The target is a BPL/LPL catalytic domain-containing protein from Actinomycetota.

Target sequence: MTRPAVVLGSTQPLDDVDQLAAASAGFDVVRRRSGGGAVLVEPGAVAWVDVVLPRSDPLWDDDVGRAFWWLGETWRLALASLDMTGAEVHRGGIVTSPWSSKVCFAGLGPGEVTVEGGKVVGMAQRRTRDGALFQCAVPVRWEPQRLLGVLALGTEERARAAAVLDKSVVALDASVDEVEAALVAQLPP

Starting minibinder: MERIEIDHKEFKKLSEEDRQEIKDFLASFGIRLSEVRRKLVIMSDDYIVVAYLNGKIYLYPRR

Backbone model:
Amino acid sequence: MTRPAVVLGSTQPLDDVDQLAAASAGFDVVRRRSGGGAVLVEPGAVAWVDVVLPRSDPLWDDDVGRAFWWLGETWRLALASLDMTGAEVHRGGIVTSPWSSKVCFAGLGPGEVTVEGGKVVGMAQRRTRDGALFQCAVPVRWEPQRLLGVLALGTEERARAAAVLDKSVVALDASVDEVEAALVAQLPP
Amino acid sequence: MERIEIDHKEFKKLSEEDRQEIKDFLASFGIRLSEVRRKLVIMSDDYIVVAYLNGKIYLYPRR
Repeated sequence: MTRPAVVLGSTQPLDDVDQLAAASAGFDVVRRRSGGGAVLVEPGAVAWVDVVLPRSDPLWDDDVGRAFWWLGETWRLALASLDMTGAEVHRGGIVTSPWSSKVCFAGLGPGEVTVEGGKVVGMAQRRTRDGALFQCAVPVRWEPQRLLGVLALGTEERARAAAVLDKSVVALDASVDEVEAALVAQLPP
Repeated sequence: MERIEIDHKEFKKLSEEDRQEIKDFLASFGIRLSEVRRKLVIMSDDYIVVAYLNGKIYLYPRR
């Protein structure tokens, strides 16, 4: 990926994006296969990993929430291998915020990983009859104003969202390649 | 056990039947290996298959 992209959730309204602002900023607008809010993916700023699990796999769980836990644990171990200790896998239900429907990292879902309350790993799941697709995003740089500047928000709403997002996300101090390798190394048998 | 990267030639060593099963499974998500745009990890019985944007496909022993 050579251009930054605003990645919309599978059912996220296109009107959440200010298309002219996105074009002016040089951001493509694309849609992913899993639900949730928008993520800005810039080269070198976010590690993005898709993980596909067949329904027949022993890691499969019929409970959609618990189904995230193994991958959340895998990410926790990957983060530990990169010297980010103290990470926790969220095993509860969805925690919303005023902007979580529009901005992926503004909320907290099952299996997502935090350090001292700040989200480090965002994940979304799409199930089919044959298995599950997990779409994972790990920021290594976090500049929420860049995404917020191209969402269809009012000026005051944008400022409030930025204040929340500055405190609710922790960028990992590693390269995208290091993050990807760390995950692969920790994938369970 | 340390995972060792095996280049796309090792993916080609899978039987045609195994490769087709992987392709059919990905198709259920609307994914084609030739169109991979981000790192894709595929969990299978014997291998973890990792596909990259540049068309490289790697196999890691799972068990």

All structures and outcomes here are computed predictions, and none has been measured.

Round 1. Do Arg38Asn and Lys39Met together strengthen the starting binder's predicted hold on the target?

Result: No, predicted binding gets weaker. The binder's loop residue Arg38 rests against target Trp48. Lys39, in its second strand, touches target Val49, pairs backbones with Asp50 and forms a salt bridge with Glu180. The variant cannot be placed reliably, and neither substitution can be blamed alone. The starting binder remains the template, the best design so far, on which each round builds.

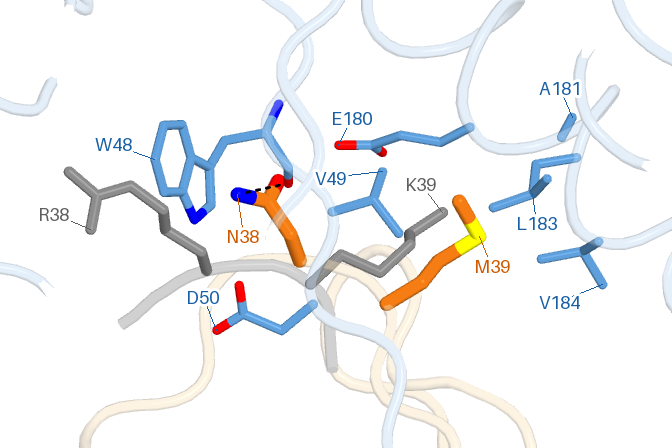
Arg38Asn and Lys39Met near target Trp48, Val49, Asp50 and Glu180, with old side chains gray, new ones orange and target residues blue. Here and below, any dashes link polar atoms that lie close in one sampled model; only those that persist from model to model count as bonds in the text.

Round 2. True or false: Met43Phe, in the second strand, strengthens predicted binding.

Result: True, predicted binding improves. Methionine touches target Leu53 and Leu187. Phenylalanine keeps these contacts and the backbone hydrogen bond with target Val52, while also reaching Val51, Leu59, Trp70 and Pro188. The broad ring probably fills this hydrophobic pocket more completely. Phe43 joins the template.

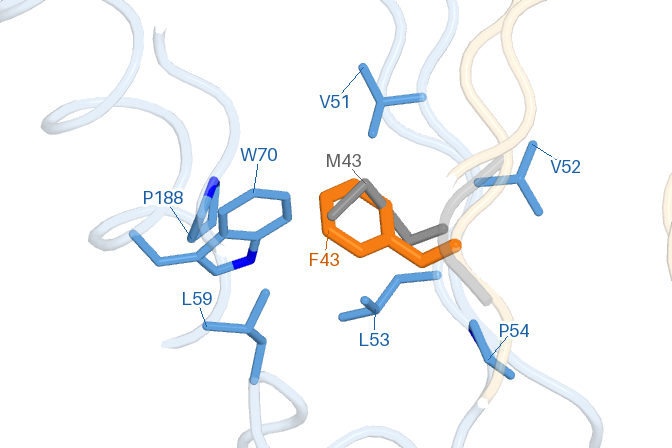
Met43Phe among target Val51, Leu53, Leu59, Trp70 and Pro188.

Round 3. Does the Phe25Leu variant, altered in the second helix, lose predicted affinity?

Result: No, it is predicted to gain affinity. Leucine still touches target Val52, Pro54 and Asp130, but gives up Leu53 and Gly131. Meanwhile, binder Leu26 reaches target Val52, and binder Ser28 gains a hydrogen bond to target Thr128. A smaller hydrophobic side chain may let the helix settle better. Leu25 is carried forward.

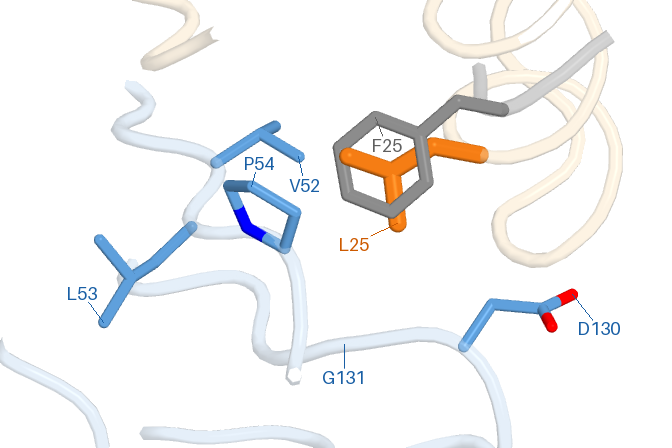
Phe25Leu beside target Val52, Pro54 and Asp130.

Round 4. Should I expect Arg62Val, near the binder's C-terminus, to leave binding intact or change it?

Result: Expect a large change for the worse. Arg62 forms a salt bridge with target Asp57 and hydrogen-bonds to the backbone of target Pro189. Valine's short, nonpolar side chain can do neither, which may explain why no dependable binding arrangement emerges. The template keeps Arg62.

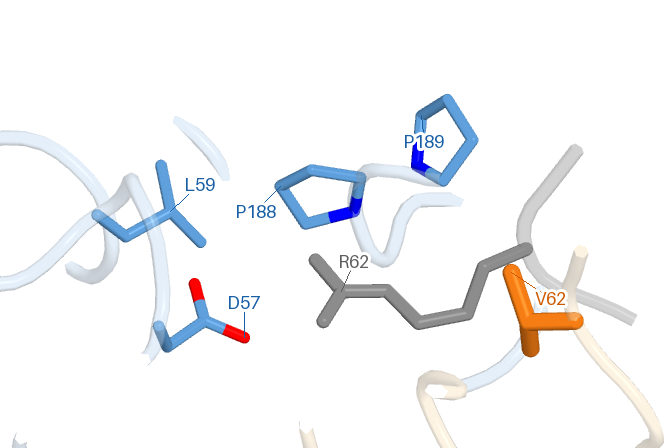
Arg62Val near target Asp57 and Pro189.

Round 5. Does Arg62Thr strengthen the binder's predicted grip?

Result: No, predicted binding gets far weaker, and the binder's placement is again uncertain. Threonine can form hydrogen bonds, but lacks arginine's reach and positive charge. Polarity alone seems insufficient beside target Asp57, and Arg62 stays.

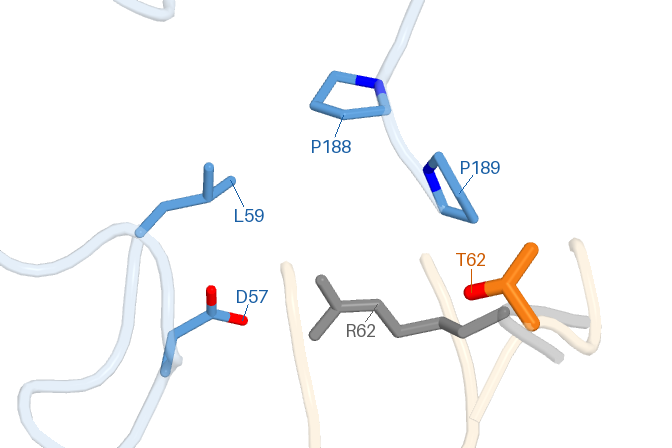
Arg62Thr with target Asp57, Pro188 and Pro189.

Round 6. True or false: Leu25Gln with Phe29Leu, both in the second helix, improves predicted binding.

Result: False; it is predicted to be much weaker. Polar Gln25 retains only target Pro54. Phe29 lies against target Val52 and the stretch from Arg126 to Leu133, whereas leucine's packing shrinks to Val52, Ala132 and Leu133. Its backbone hydrogen bond also switches from target Arg33 to Arg126. The helix appears less well seated, though either substitution could be responsible. Neither is kept.

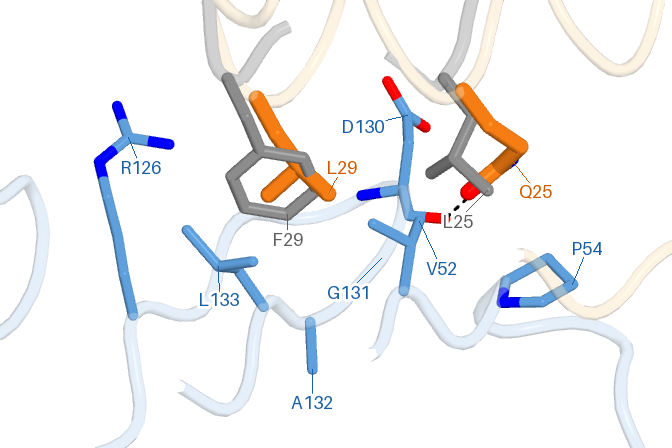
Leu25Gln and Phe29Leu facing target Val52, Pro54, Arg126 and Leu133.

Round 7. Does the variant combining Ser28Gln, Arg37Val, Phe43Leu and Tyr60Met lose predicted affinity?

Result: Yes, the modelled loss is large. Gln28 adds a hydrogen bond to target Asp130, position 37 only grazes the target either way, and Met60 touches target Val184 as tyrosine does. Leu43, however, keeps only target Leu53 and Trp70 as packing partners. An underfilled pocket is a plausible cause, but four simultaneous substitutions leave that unproven. The template is unchanged.

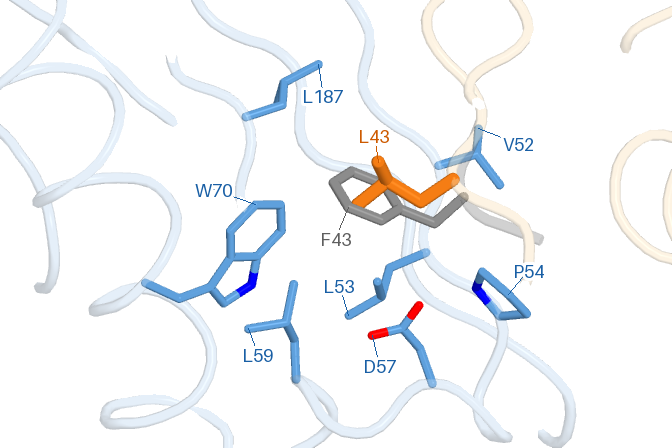
Phe43Leu beside target Leu53, Leu59, Trp70 and Leu187.

Round 8. Should I expect Phe43Gly to preserve binding or alter it?

Result: Expect it to become far weaker, with no trustworthy picture of the complex. Glycine offers no side chain to the pocket around target Trp70, and its flexibility may also loosen the strand paired with target Val52. Phe43 remains.

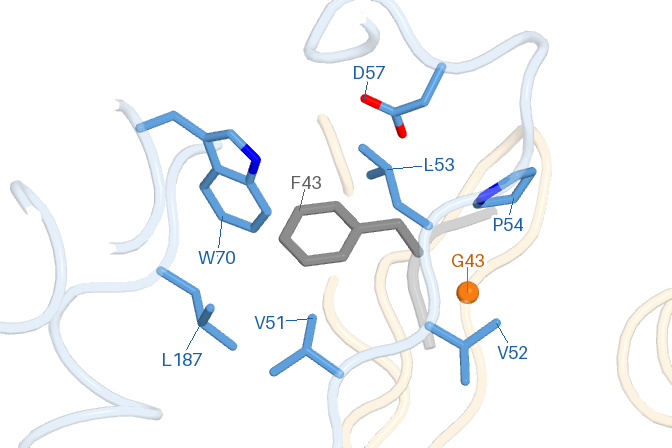
Phe43Gly near target Val51, Val52, Trp70 and Leu187.

Round 9. Does Phe29Asn strengthen the predicted hold on the target?

Result: No, predicted binding drops sharply. Asparagine touches only target Val52, losing the contacts from Arg126 to Leu133 and the backbone hydrogen bond to Arg33. Binder Leu25 and Leu26 also lose touch with target Val52. A small polar group apparently cannot anchor the helix as the ring does, and Phe29 is retained.

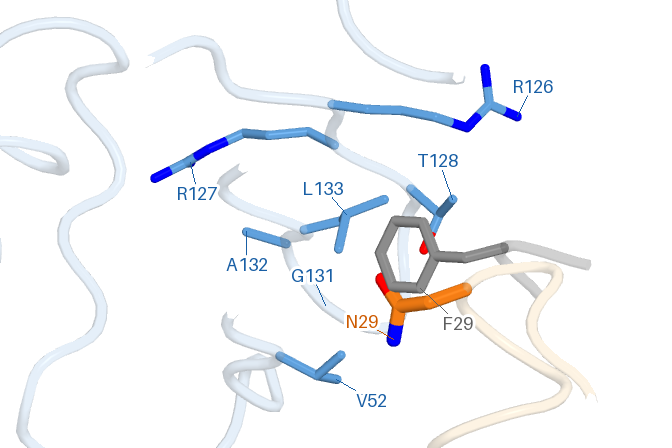
Phe29Asn facing target Val52, Thr128, Ala132 and Leu133.

Round 10. True or false: Lys39Tyr strengthens predicted binding.

Result: False; the prediction is far worse. Tyrosine replaces the salt bridge to target Glu180 with a hydrogen bond, and both the contact with target Val49 and the backbone pairing with Asp50 disappear. The bulky ring may push this end of the strand away from its partner. The template does not change.

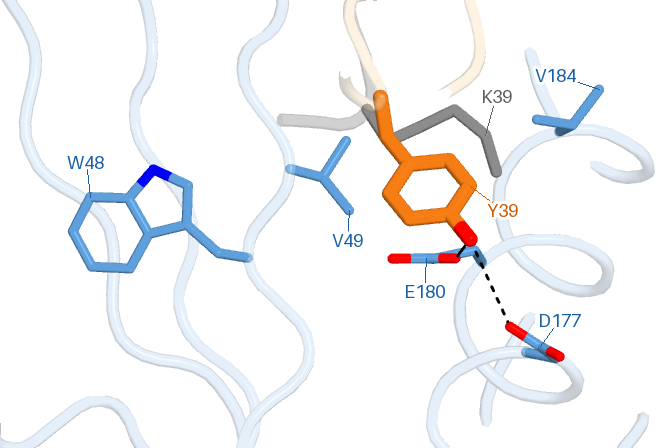
Lys39Tyr near target Trp48, Val49 and Glu180.

Round 11. Does the Leu25Lys variant lose predicted affinity?

Result: Yes, a great deal is lost in the prediction. Like glutamine earlier, lysine keeps only target Pro54, and it forms no salt bridge with nearby Asp130. Binder Leu26 loses target Val52, and binder Ser28 loses target Thr128. This site seems to prefer a nonpolar side chain, and Leu25 stays.

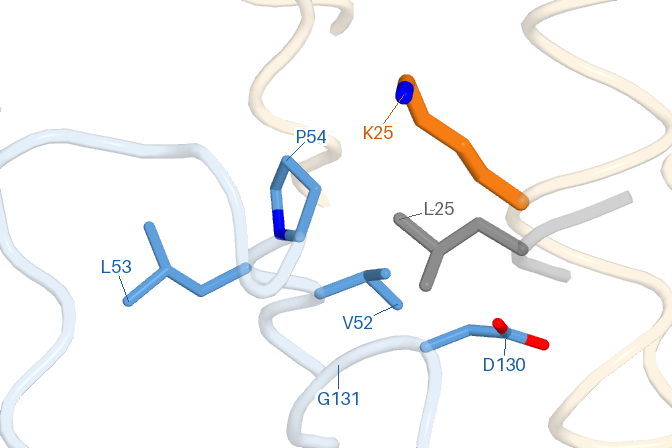
Leu25Lys beside target Val52, Pro54 and Asp130.

Round 12. Should I expect Lys23Ile with Lys39Pro to leave binding intact or change it?

Result: Expect a change for the better. Position 23, in the second helix, has no lasting target contact in either form. Pro39 gives up the salt bridge but still touches target Val49 and Glu180, and keeps the backbone pairing with Asp50. Proline has no amide hydrogen, yet its carbonyl can accept a hydrogen bond, and its rigidity may steady the strand. The salt bridge therefore looks dispensable, although neither substitution can take sole credit. Both enter the template.

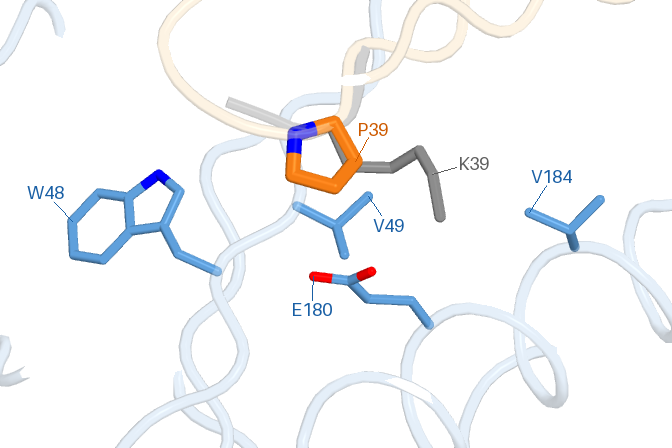
Lys39Pro near target Trp48, Val49 and Glu180.

Round 13. Does His8Tyr, in the first helix, strengthen predicted binding?

Result: No, predicted binding stays roughly where it was. Neither ring makes a consistent contact with the target, so the exchange probably matters little to the interface. The template keeps His8.

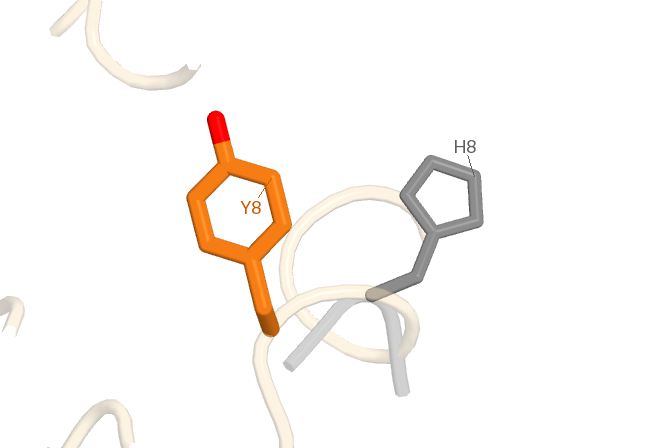
His8Tyr, with the old binder overlaid on the new pose and no target residue close enough to draw.

Round 14. True or false: combining His8Tyr with the binder loop substitutions Ser15Pro, Glu35Gly and Leu53Pro improves predicted binding.

Result: True, it is predicted to improve. None of the four positions steadily touches the target, before or after, although binder Ile42 now meets target Val52. Proline and glycine might favor helpful loop shapes, but the contacts do not really explain the gain. His8Tyr alone made little difference, and the others are not tested separately. All four are carried forward.

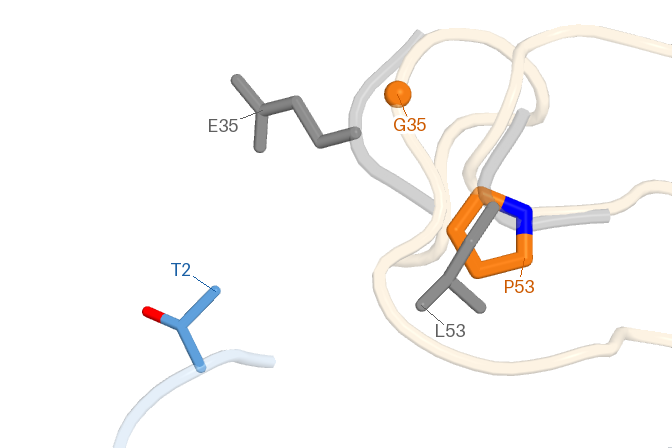
Binder substitutions Glu35Gly and Leu53Pro, with target Thr2.

Round 15. Does the Ile48Glu variant, altered in the third strand, lose predicted affinity?

Result: No, predicted affinity is about the same. Both side chains lie against target Leu187. Glutamate's methylene groups may supply that contact while its charge faces water. With no clear gain, Ile48 stays.

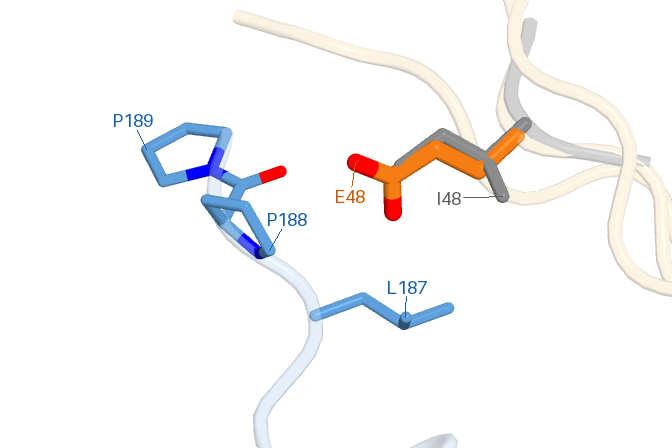
Ile48Glu beside target Leu187, Pro188 and Pro189.

Round 16. Should I expect Phe29Leu, Ile31Val, Pro39Arg and Asp45Thr together to preserve binding or alter it?

Result: Expect it to weaken. Leu29 loses target Arg126 and Arg127 and the backbone hydrogen bond to Arg33. In the binder's loops, Val31 keeps target Leu133 but loses Arg33, and Thr45 drops a glancing contact with target Ser56. Arg39 restores a salt bridge to target Glu180, which may not offset the reduced packing, though the individual effects cannot be separated. None is adopted.

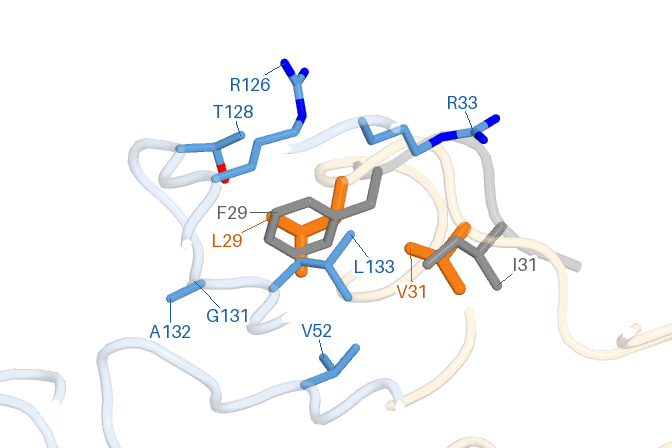
Phe29Leu and Ile31Val near target Arg33, Arg126 and Leu133.

The best design overall comes from round 14. It carries His8Tyr, Ser15Pro, Lys23Ile, Phe25Leu, Glu35Gly, Lys39Pro, Met43Phe and Leu53Pro, and is predicted to bind far better than the starting binder, with a confidently modelled interface.

Final sequence: MERIEIDYKEFKKLPEEDRQEIIDLLASFGIRLSGVRRPLVIFSDDYIVVAYPNGKIYLYPRR

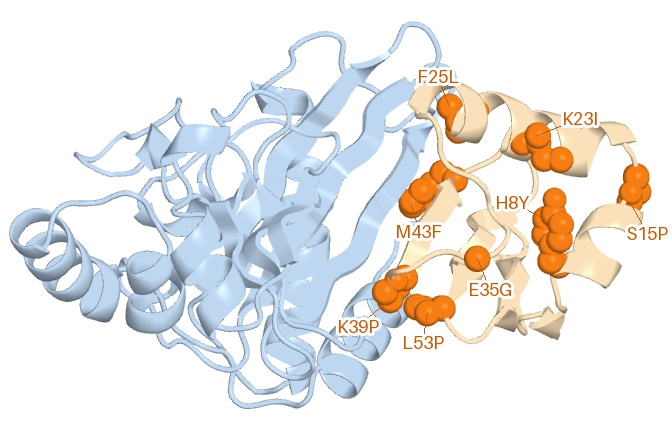
The final complex, with the target pale blue, the binder pale orange and side chains that differ from the start shown as orange spheres.

Against this target, the predictions favor a binder strand whose positions 39, 41 and 43 pair backbones with target Asp50 and Val52. Position 43 does best with phenylalanine in the hydrophobic pocket around target Trp70. Position 39 accommodates proline, and preserving its backbone pairing appears to matter more than a salt bridge to target Glu180.

On the binder's helix, they favor leucine at 25 against target Val52 and Pro54, and phenylalanine at 29 against target Arg126 through Leu133. Binder position 62 prefers long, positively charged arginine beside target Asp57, while 48 accepts either isoleucine or glutamate. The changes to avoid, on these predictions, are polar side chains at binder positions 25 and 29, smaller ones at 29 and 43, tyrosine at 39, and short uncharged ones at 62.